Reshaping a minibinder against a bacterial SMI1/KNR4 family protein

A tryptophan, set in a loop among several glutamates, is the landmark of this site on a bacterial SMI1/KNR4 family protein. The surrounding surface is mostly loops and rich in acidic side chains, and our binder is a 63-residue miniprotein.

The target sequence: MIGRMARANLILEESDYVEWYSELGPLFAGIPRLREYYYLLSDLELNRYPDTLRKGEDPILISGEELSTTLEQIEVQFIWGVLSAFERIPTSLPVEAPYAEGNTAFWEGQPTPQAQGASFEIVCWDSSLTLFIGVDQWLASWLRKLYPDIRDLRNGG

The starting binder: MIRLYVPPRGSPSPDITYLVILERDGISVFLVTSRRRRLLYEVESLDDLPSSIRDRVLEALRR

The two are predicted to dock like this:
Amino acid sequence: MIGRMARANLILEESDYVEWYSELGPLFAGIPRLREYYYLLSDLELNRYPDTLRKGEDPILISGEELSTTLEQIEVQFIWGVLSAFERIPTSLPVEAPYAEGNTAFWEGQPTPQAQGASFEIVCWDSSLTLFIGVDQWLASWLRKLYPDIRDLRNGG
Amino acid sequence: MIRLYVPPRGSPSPDITYLVILERDGISVFLVTSRRRRLLYEVESLDDLPSSIRDRVLEALRR
């Protein structure tokens, strides 16, 4: 019960522990649990498009194992994008896949994952920061270990 | 050679920015911090850039 009661919204910005915010490889390598989810990838803008992430084919549904393997083998920079994480393969895709560029709803109030049924979302924002929306306490603790200067997301106080 | 610094959207004081270098032979787009830079794209023309970057570059050139 307790872990489900406290969802966190976190931001990686101005971090001493991040080389490039557009690189998700270190994140997936540092937190093995991320491989256990299934990801709906939407509104992607990448510096290159491997076969698993072909240009123009978003929204893409991909296992965390396959995504992590892609990021280990191919250098990909996420300029924009939303990764919506699901604990199980969804039986149907959400009617509306989230967008990243221009989506102020991630910044307003206490945001929650926008893809219906998603456990949490990772938002890649213009190569300059990363948002983690709706992560549970276990995942938040891993994020704080990997990125000790990660902060709570706040919408203007 | 033309050099354009293009800030990310939404952050008032970003610690990273785009550096776009336009030359006769092509266009290079880097990510730049105070300590380092990293090549993001190398393309032959503005039409080959992602629209989010291309639109900002075109706007900057018209100033």

All structures here are models, and every effect on binding is predicted from them rather than measured. Each mutant is built on the working design, meaning the best so far, and compared with it. Replacements are always in the binder.

1. We begin with Leu31Tyr, Arg36Tyr and Ser52Asn. Binder Leu31 lies on a strand against target Trp20 and Ser127, loop residue Arg36 rests on target Glu19 and Trp20, and helical Ser52 hydrogen-bonds to target Glu45. The mutant is predicted to fall far short of the working design and is dropped. It finds no reliable placement on the target, so there are no new contacts to read. Crowding by two aromatic rings near Trp20 is conceivable, but the replacements cannot be separated.

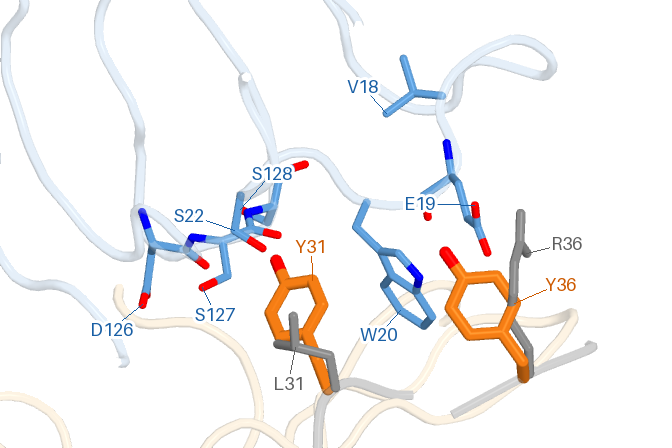
Leu31Tyr and Arg36Tyr, laid onto the earlier pose near target Glu19, Trp20 and Ser127, with old side chains gray, new ones orange and target residues blue. These views use one predicted model apiece and draw its polar contacts as dashes; the description keeps to bonds found in a majority of the models.

2. Tyr18Asn replaces a strand tyrosine that packs against target Asp126 and Ser127, hydrogen-bonding to both side chains and to the Asp126 backbone. Incorporating it is expected to reduce affinity sharply, and Tyr18 stays. Again the model cannot settle on a pose. Asparagine can form hydrogen bonds, but it probably lacks both the reach of the hydroxyl and the packing surface of the ring.

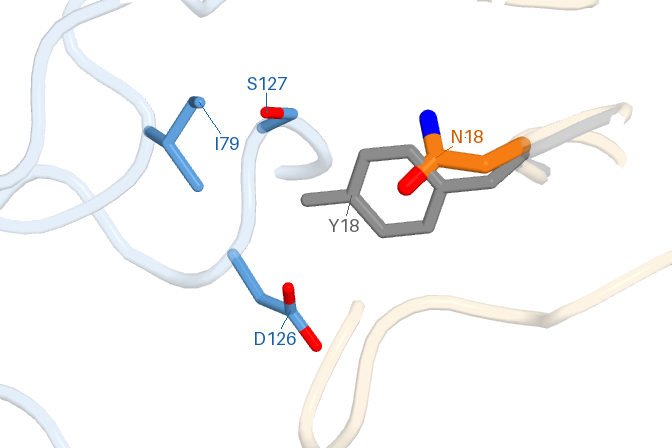
Tyr18Asn, laid onto the earlier pose beside target Ile79, Asp126 and Ser127.

3. Leu31Glu puts a carboxylate where the leucine meets target Trp20 and Ser127. Predicted affinity shows a steep decline, and the mutant is discarded. No trustworthy complex emerges. The likely trouble is that a negative charge must shed water to sit against an indole ring, on a surface that is already acidic.

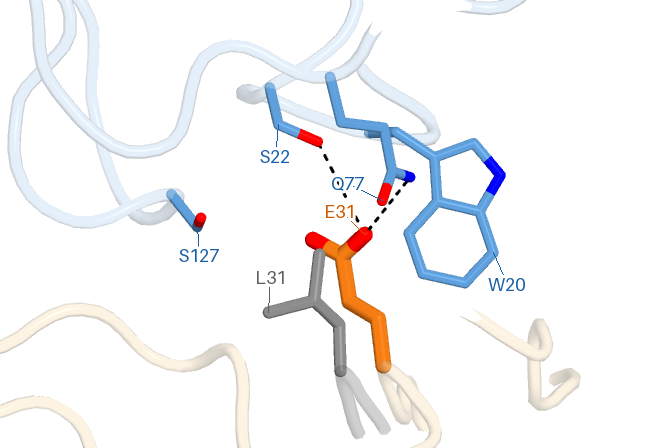
Leu31Glu with target Trp20, Ser22, Gln77 and Ser127.

4. Arg9Leu changes a loop residue whose side chain forms a salt bridge with target Glu101 and whose backbone hydrogen-bonds to target Trp125 and Asp126. Its modelled binding is judged better, and it becomes the working design. Leu9 keeps the backbone bonds and, in place of the salt bridge, packs on target Trp80. Covering that ring with a nonpolar side chain seems worth more than the ion pair, whose partners can be satisfied by water.

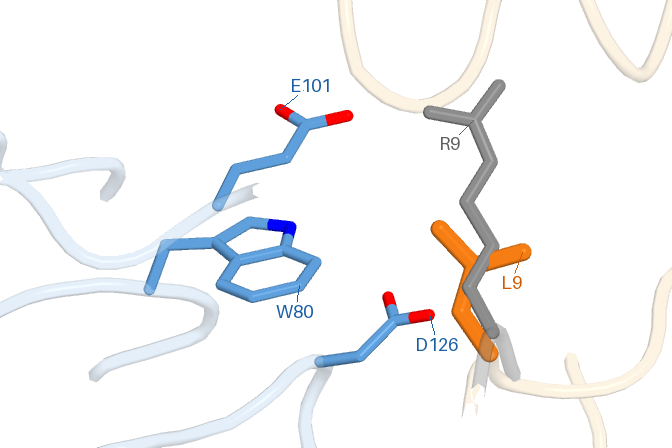
Arg9Leu with target Trp80, Glu101 and Asp126.

5. Arg36Gly removes a side chain that lies across target Glu19 and Trp20 and now also pairs with the Glu19 charge. The replacement loosens the predicted grip and is not kept. Gly36 only grazes Trp20. Binder Arg35 and Tyr41 gain hydrogen bonds to the target backbone, but Leu9 loses Trp80 and Leu40 loses its backbone bond to target Asn47. The missing packing and charge probably explain the decline, perhaps along with a floppier loop.

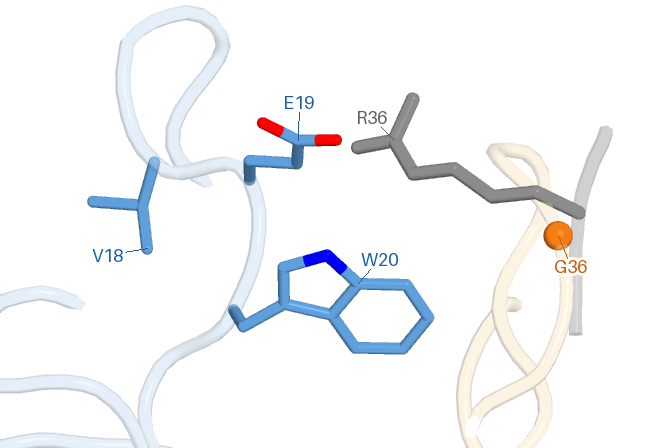
Arg36Gly with target Val18, Glu19 and Trp20.

6. Arg35Lys alters the neighboring loop residue, which has no lasting contact with the target in the working design. The mutant is predicted to perform about the same, so Arg35 remains. The lysine makes no steady contact either, and the charge is conserved, leaving little for the target to notice.

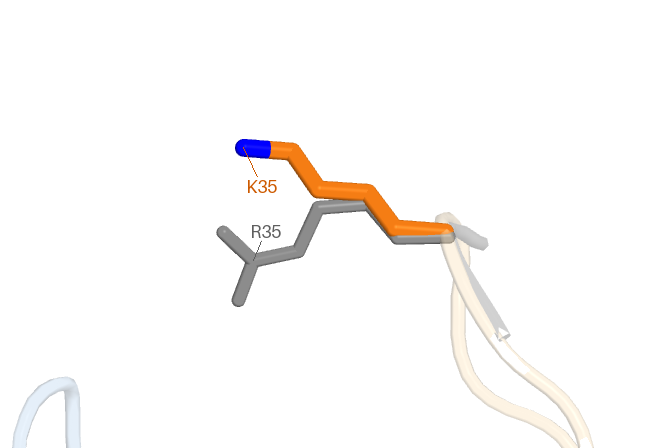
Arg35Lys, with no target residue close enough to draw.

7. Pro50Gly, Ser51Glu and Asp55Arg come together in and just before the binder's helix. Pro50 packs on target Glu45, while the other two have no regular partner. Incorporating the three is expected to boost affinity, and all are carried forward. Arg55 forms a salt bridge with target Glu101, whereas Gly50 and Glu51 just brush Glu45. Binder Ser52 switches from a side-chain to a backbone hydrogen bond with Glu45 and gains one to target Trp80. Leu9 picks up Glu101, although binder Arg38 and Tyr41 lose some packing. Both the charge reversal and a freer approach to the helix could help, but neither is tested alone.

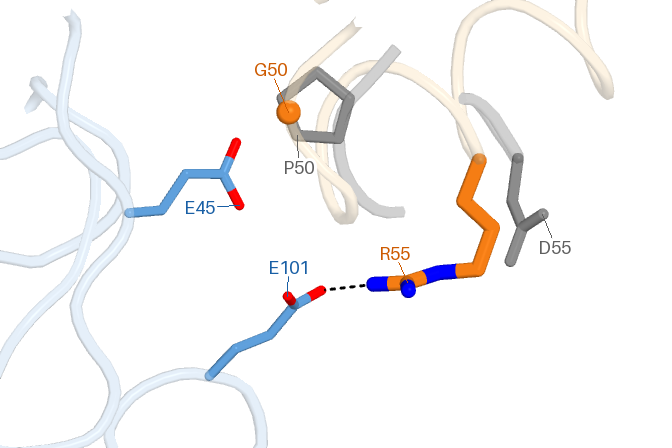
Pro50Gly and Asp55Arg with target Glu45 and Glu101.

8. Arg36Lys revisits the arginine that packs on target Glu19 and Trp20 and forms a salt bridge with the former. Predicted affinity shows no real departure from the working design, which keeps its arginine. Lys36 preserves the salt bridge and the Trp20 packing, and hydrogen-bonds to the Glu19 backbone. Set beside the glycine result, this suggests that a long chain with a positive tip is what the position needs.

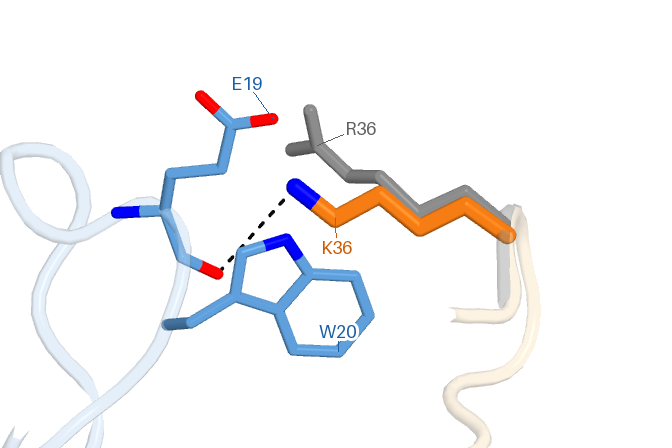
Arg36Lys with target Glu19 and Trp20.

9. Next come Arg38Glu, Tyr41Phe and Arg56Leu. On a binder strand, Arg38 packs on target Trp20 and Glu23 and forms salt bridges with target Glu23 and Glu75, while Tyr41 rests on target Asn47. Helical Arg56 pairs with target Asp126. Modelled binding is judged far worse, and the set is rejected. The complex has no dependable pose. I suspect repulsion between Glu38 and the target glutamates, compounded by losing the partner for Asp126, though the blame cannot be divided.

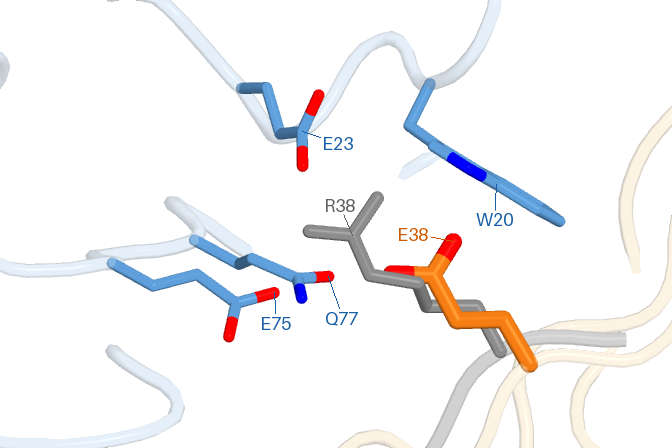
Arg38Glu, laid onto the earlier pose among target Trp20, Glu23, Glu75 and Gln77.

10. Glu23Ser concerns the binder's own Glu23, a strand residue with no persistent target contact. It leaves the predicted grip essentially unchanged and is not adopted. The serine also stays clear of the target, so removing a negative charge away from the interface apparently buys little.

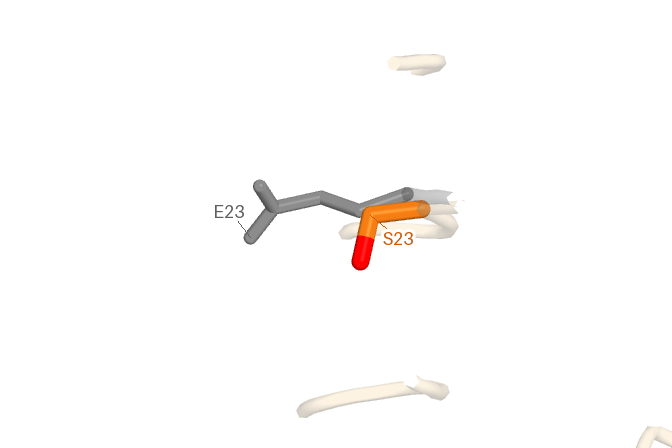
Binder Glu23Ser, with no target residue near enough to show.

11. Leu31Ala shortens the side chain that touches target Trp20 and Ser127. The mutant is predicted to underperform the working design by a wide margin, and Leu31 stays. Ala31 still meets Trp20 but no longer reaches Ser127, and binder Leu40 loses target Ile79. New contacts from binder Asp15, Ile16 and Arg38 do not make up for it. Since both alanine and glutamate fare badly, the position seems to require nonpolar character and enough volume to fill the space.

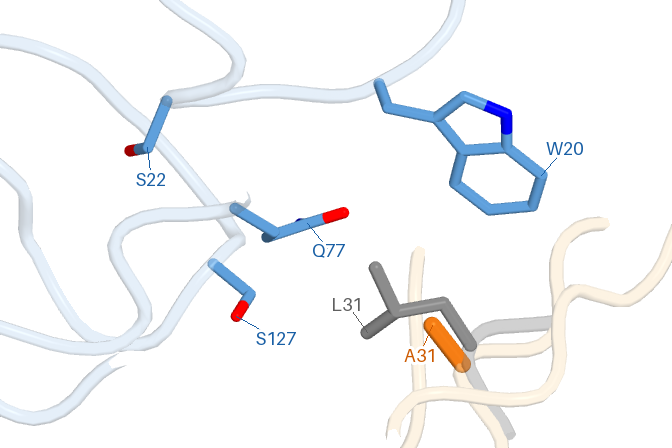
Leu31Ala with target Trp20, Ser22, Gln77 and Ser127.

12. Tyr18Lys, Leu31Trp and Thr33Ser change the tyrosine bonded to target Asp126 and Ser127, the leucine against Trp20 and Ser127, and a loop threonine on Trp20. Together they are expected to reduce affinity greatly, and none is retained. Yet the contacts look respectable. Lys18 keeps hydrogen bonds to Asp126 and Ser127 and adds a salt bridge to Asp126, while Trp31 touches both of the leucine's partners and bonds to the Ser127 backbone. However, the tyrosine's packing is gone and Ser33 loses Trp20. A poorer fit may outweigh the polar gains, but no single replacement is isolated.

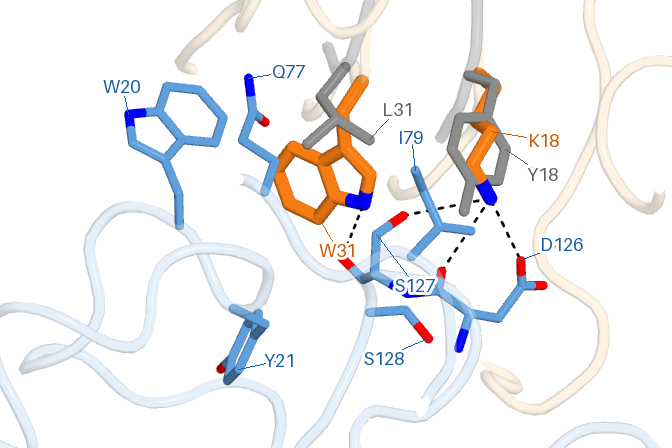
Leu31Trp and Tyr18Lys with target residues including Trp20, Asp126 and Ser127.

13. Val32Glu sits next to Leu31 on the strand, at a position that does not engage the target. Predicted affinity holds about level, and the valine is kept. Glu32 finds no partner, and a few contacts shuffle elsewhere. Adjacent strand side chains point opposite ways, which probably explains why glutamate is tolerated here and not at position 31.

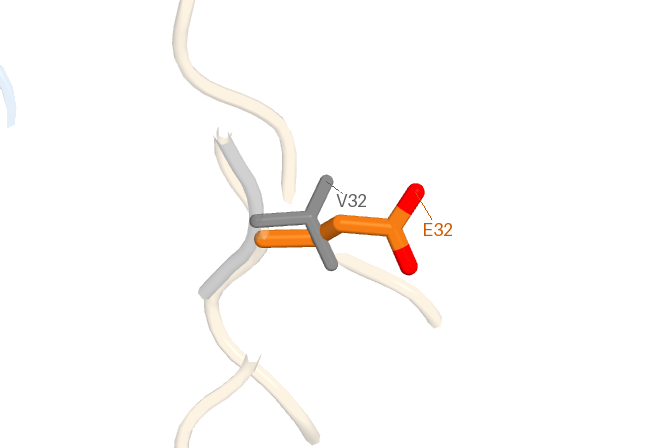
Val32Glu, with no target residue within drawing range.

14. Leu9Met, Asp15Thr and Glu51Leu are combined. Leu9 packs on target Trp80 and Glu101, Asp15 skims target Glu14 and Tyr21, and Glu51 skims target Glu45. Computed binding is judged worse, so the working design stands. Met9 reproduces the leucine's contacts, Thr15 has no stable partner, and Leu51 remains marginal, while binder Arg38 gains a hydrogen bond to target Gln77. These contacts do not explain the decline.

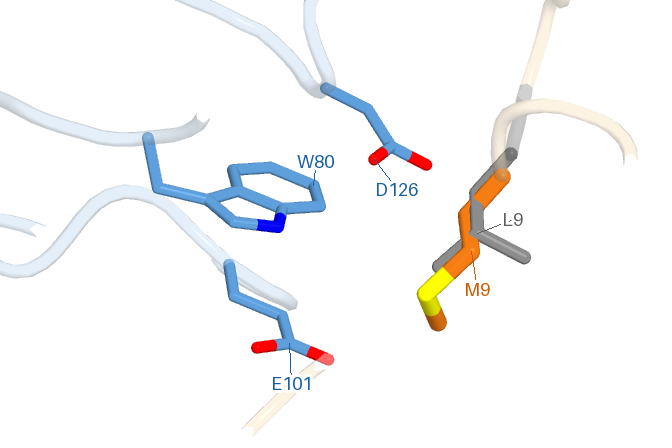
Leu9Met with target Trp80, Glu101 and Asp126.

15. Arg56Lys exchanges the helical residue that forms a salt bridge with target Asp126. It tightens the predicted grip and joins the working design. Lys56 keeps the bridge, and binder Ser52 regains its side-chain hydrogen bond to target Glu45, while Ser52 and Leu9 lose contact with target Glu101. The smaller charged group may let the helix seat better, although the contacts give no clear reason.

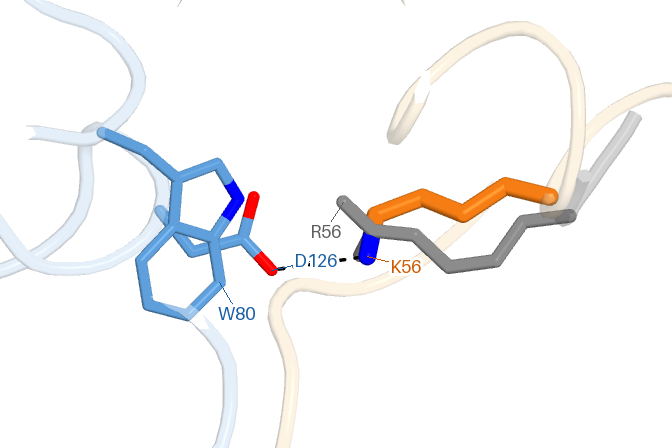
Arg56Lys with target Trp80 and Asp126.

16. Leu39Ile, Glu51Leu and Arg55Tyr affect, respectively, a strand residue without steady contact, a helix residue grazing target Glu45, and the partner of target Glu101. The mutant is predicted to perform much like the working design and is not taken up. Tyr55 loses the salt bridge and Leu51 stays peripheral. Meanwhile the Ile39 backbone bonds to target Gln77, and binder Tyr41 and Ile53 gain contacts. Either these gains offset the lost bridge, or it contributes little.

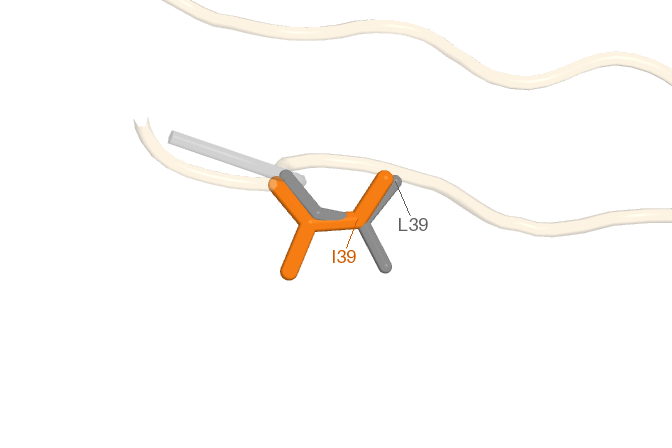
Leu39Ile, with no target residue close enough to include.

The best design is therefore mutant 15, carrying Arg9Leu, Pro50Gly, Ser51Glu, Asp55Arg and Arg56Lys. It is predicted to bind far better than the starting binder, with a confidently modelled interface.

Its sequence: MIRLYVPPLGSPSPDITYLVILERDGISVFLVTSRRRRLLYEVESLDDLGESIRRKVLEALRR

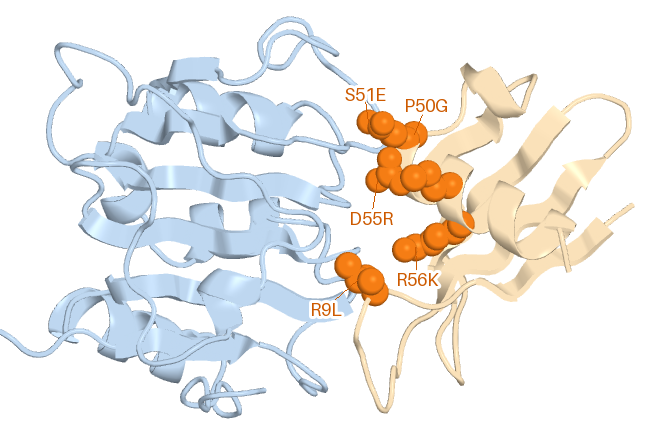
The final complex, with the target pale blue, the binder pale orange and side chains that differ from the start as orange spheres.

The predictions favor a binder that fits closely against target Trp20 and the Asp126–Ser127 loop, with tyrosine at binder position 18 and leucine at 31 as the clearest requirements. At position 9 they prefer leucine to arginine, packing on target Trp80 while the backbone bonds to Trp125 and Asp126. Binder Thr33 on Trp20, Leu40 and Tyr41 near target Asn47, and Ser52 between target Glu45 and Trp80 add to the interface, though none is tested alone.

Around this packing, the models favor positive side chains facing the target's acids: arginine or lysine at binder position 36 for Glu19, and lysine at 56 for Asp126. Arg38, facing target Glu23 and Glu75, also looks worth keeping on indirect evidence, while the Arg55 bridge to Glu101 may be dispensable. Binder positions 23, 32 and 35 tolerate the replacements tried without predicted gain. Avoid shortening the side chains at 18, 31 or 36, avoid an acid at 31 and probably at 38, and do not assume that an extra salt bridge will repay lost packing.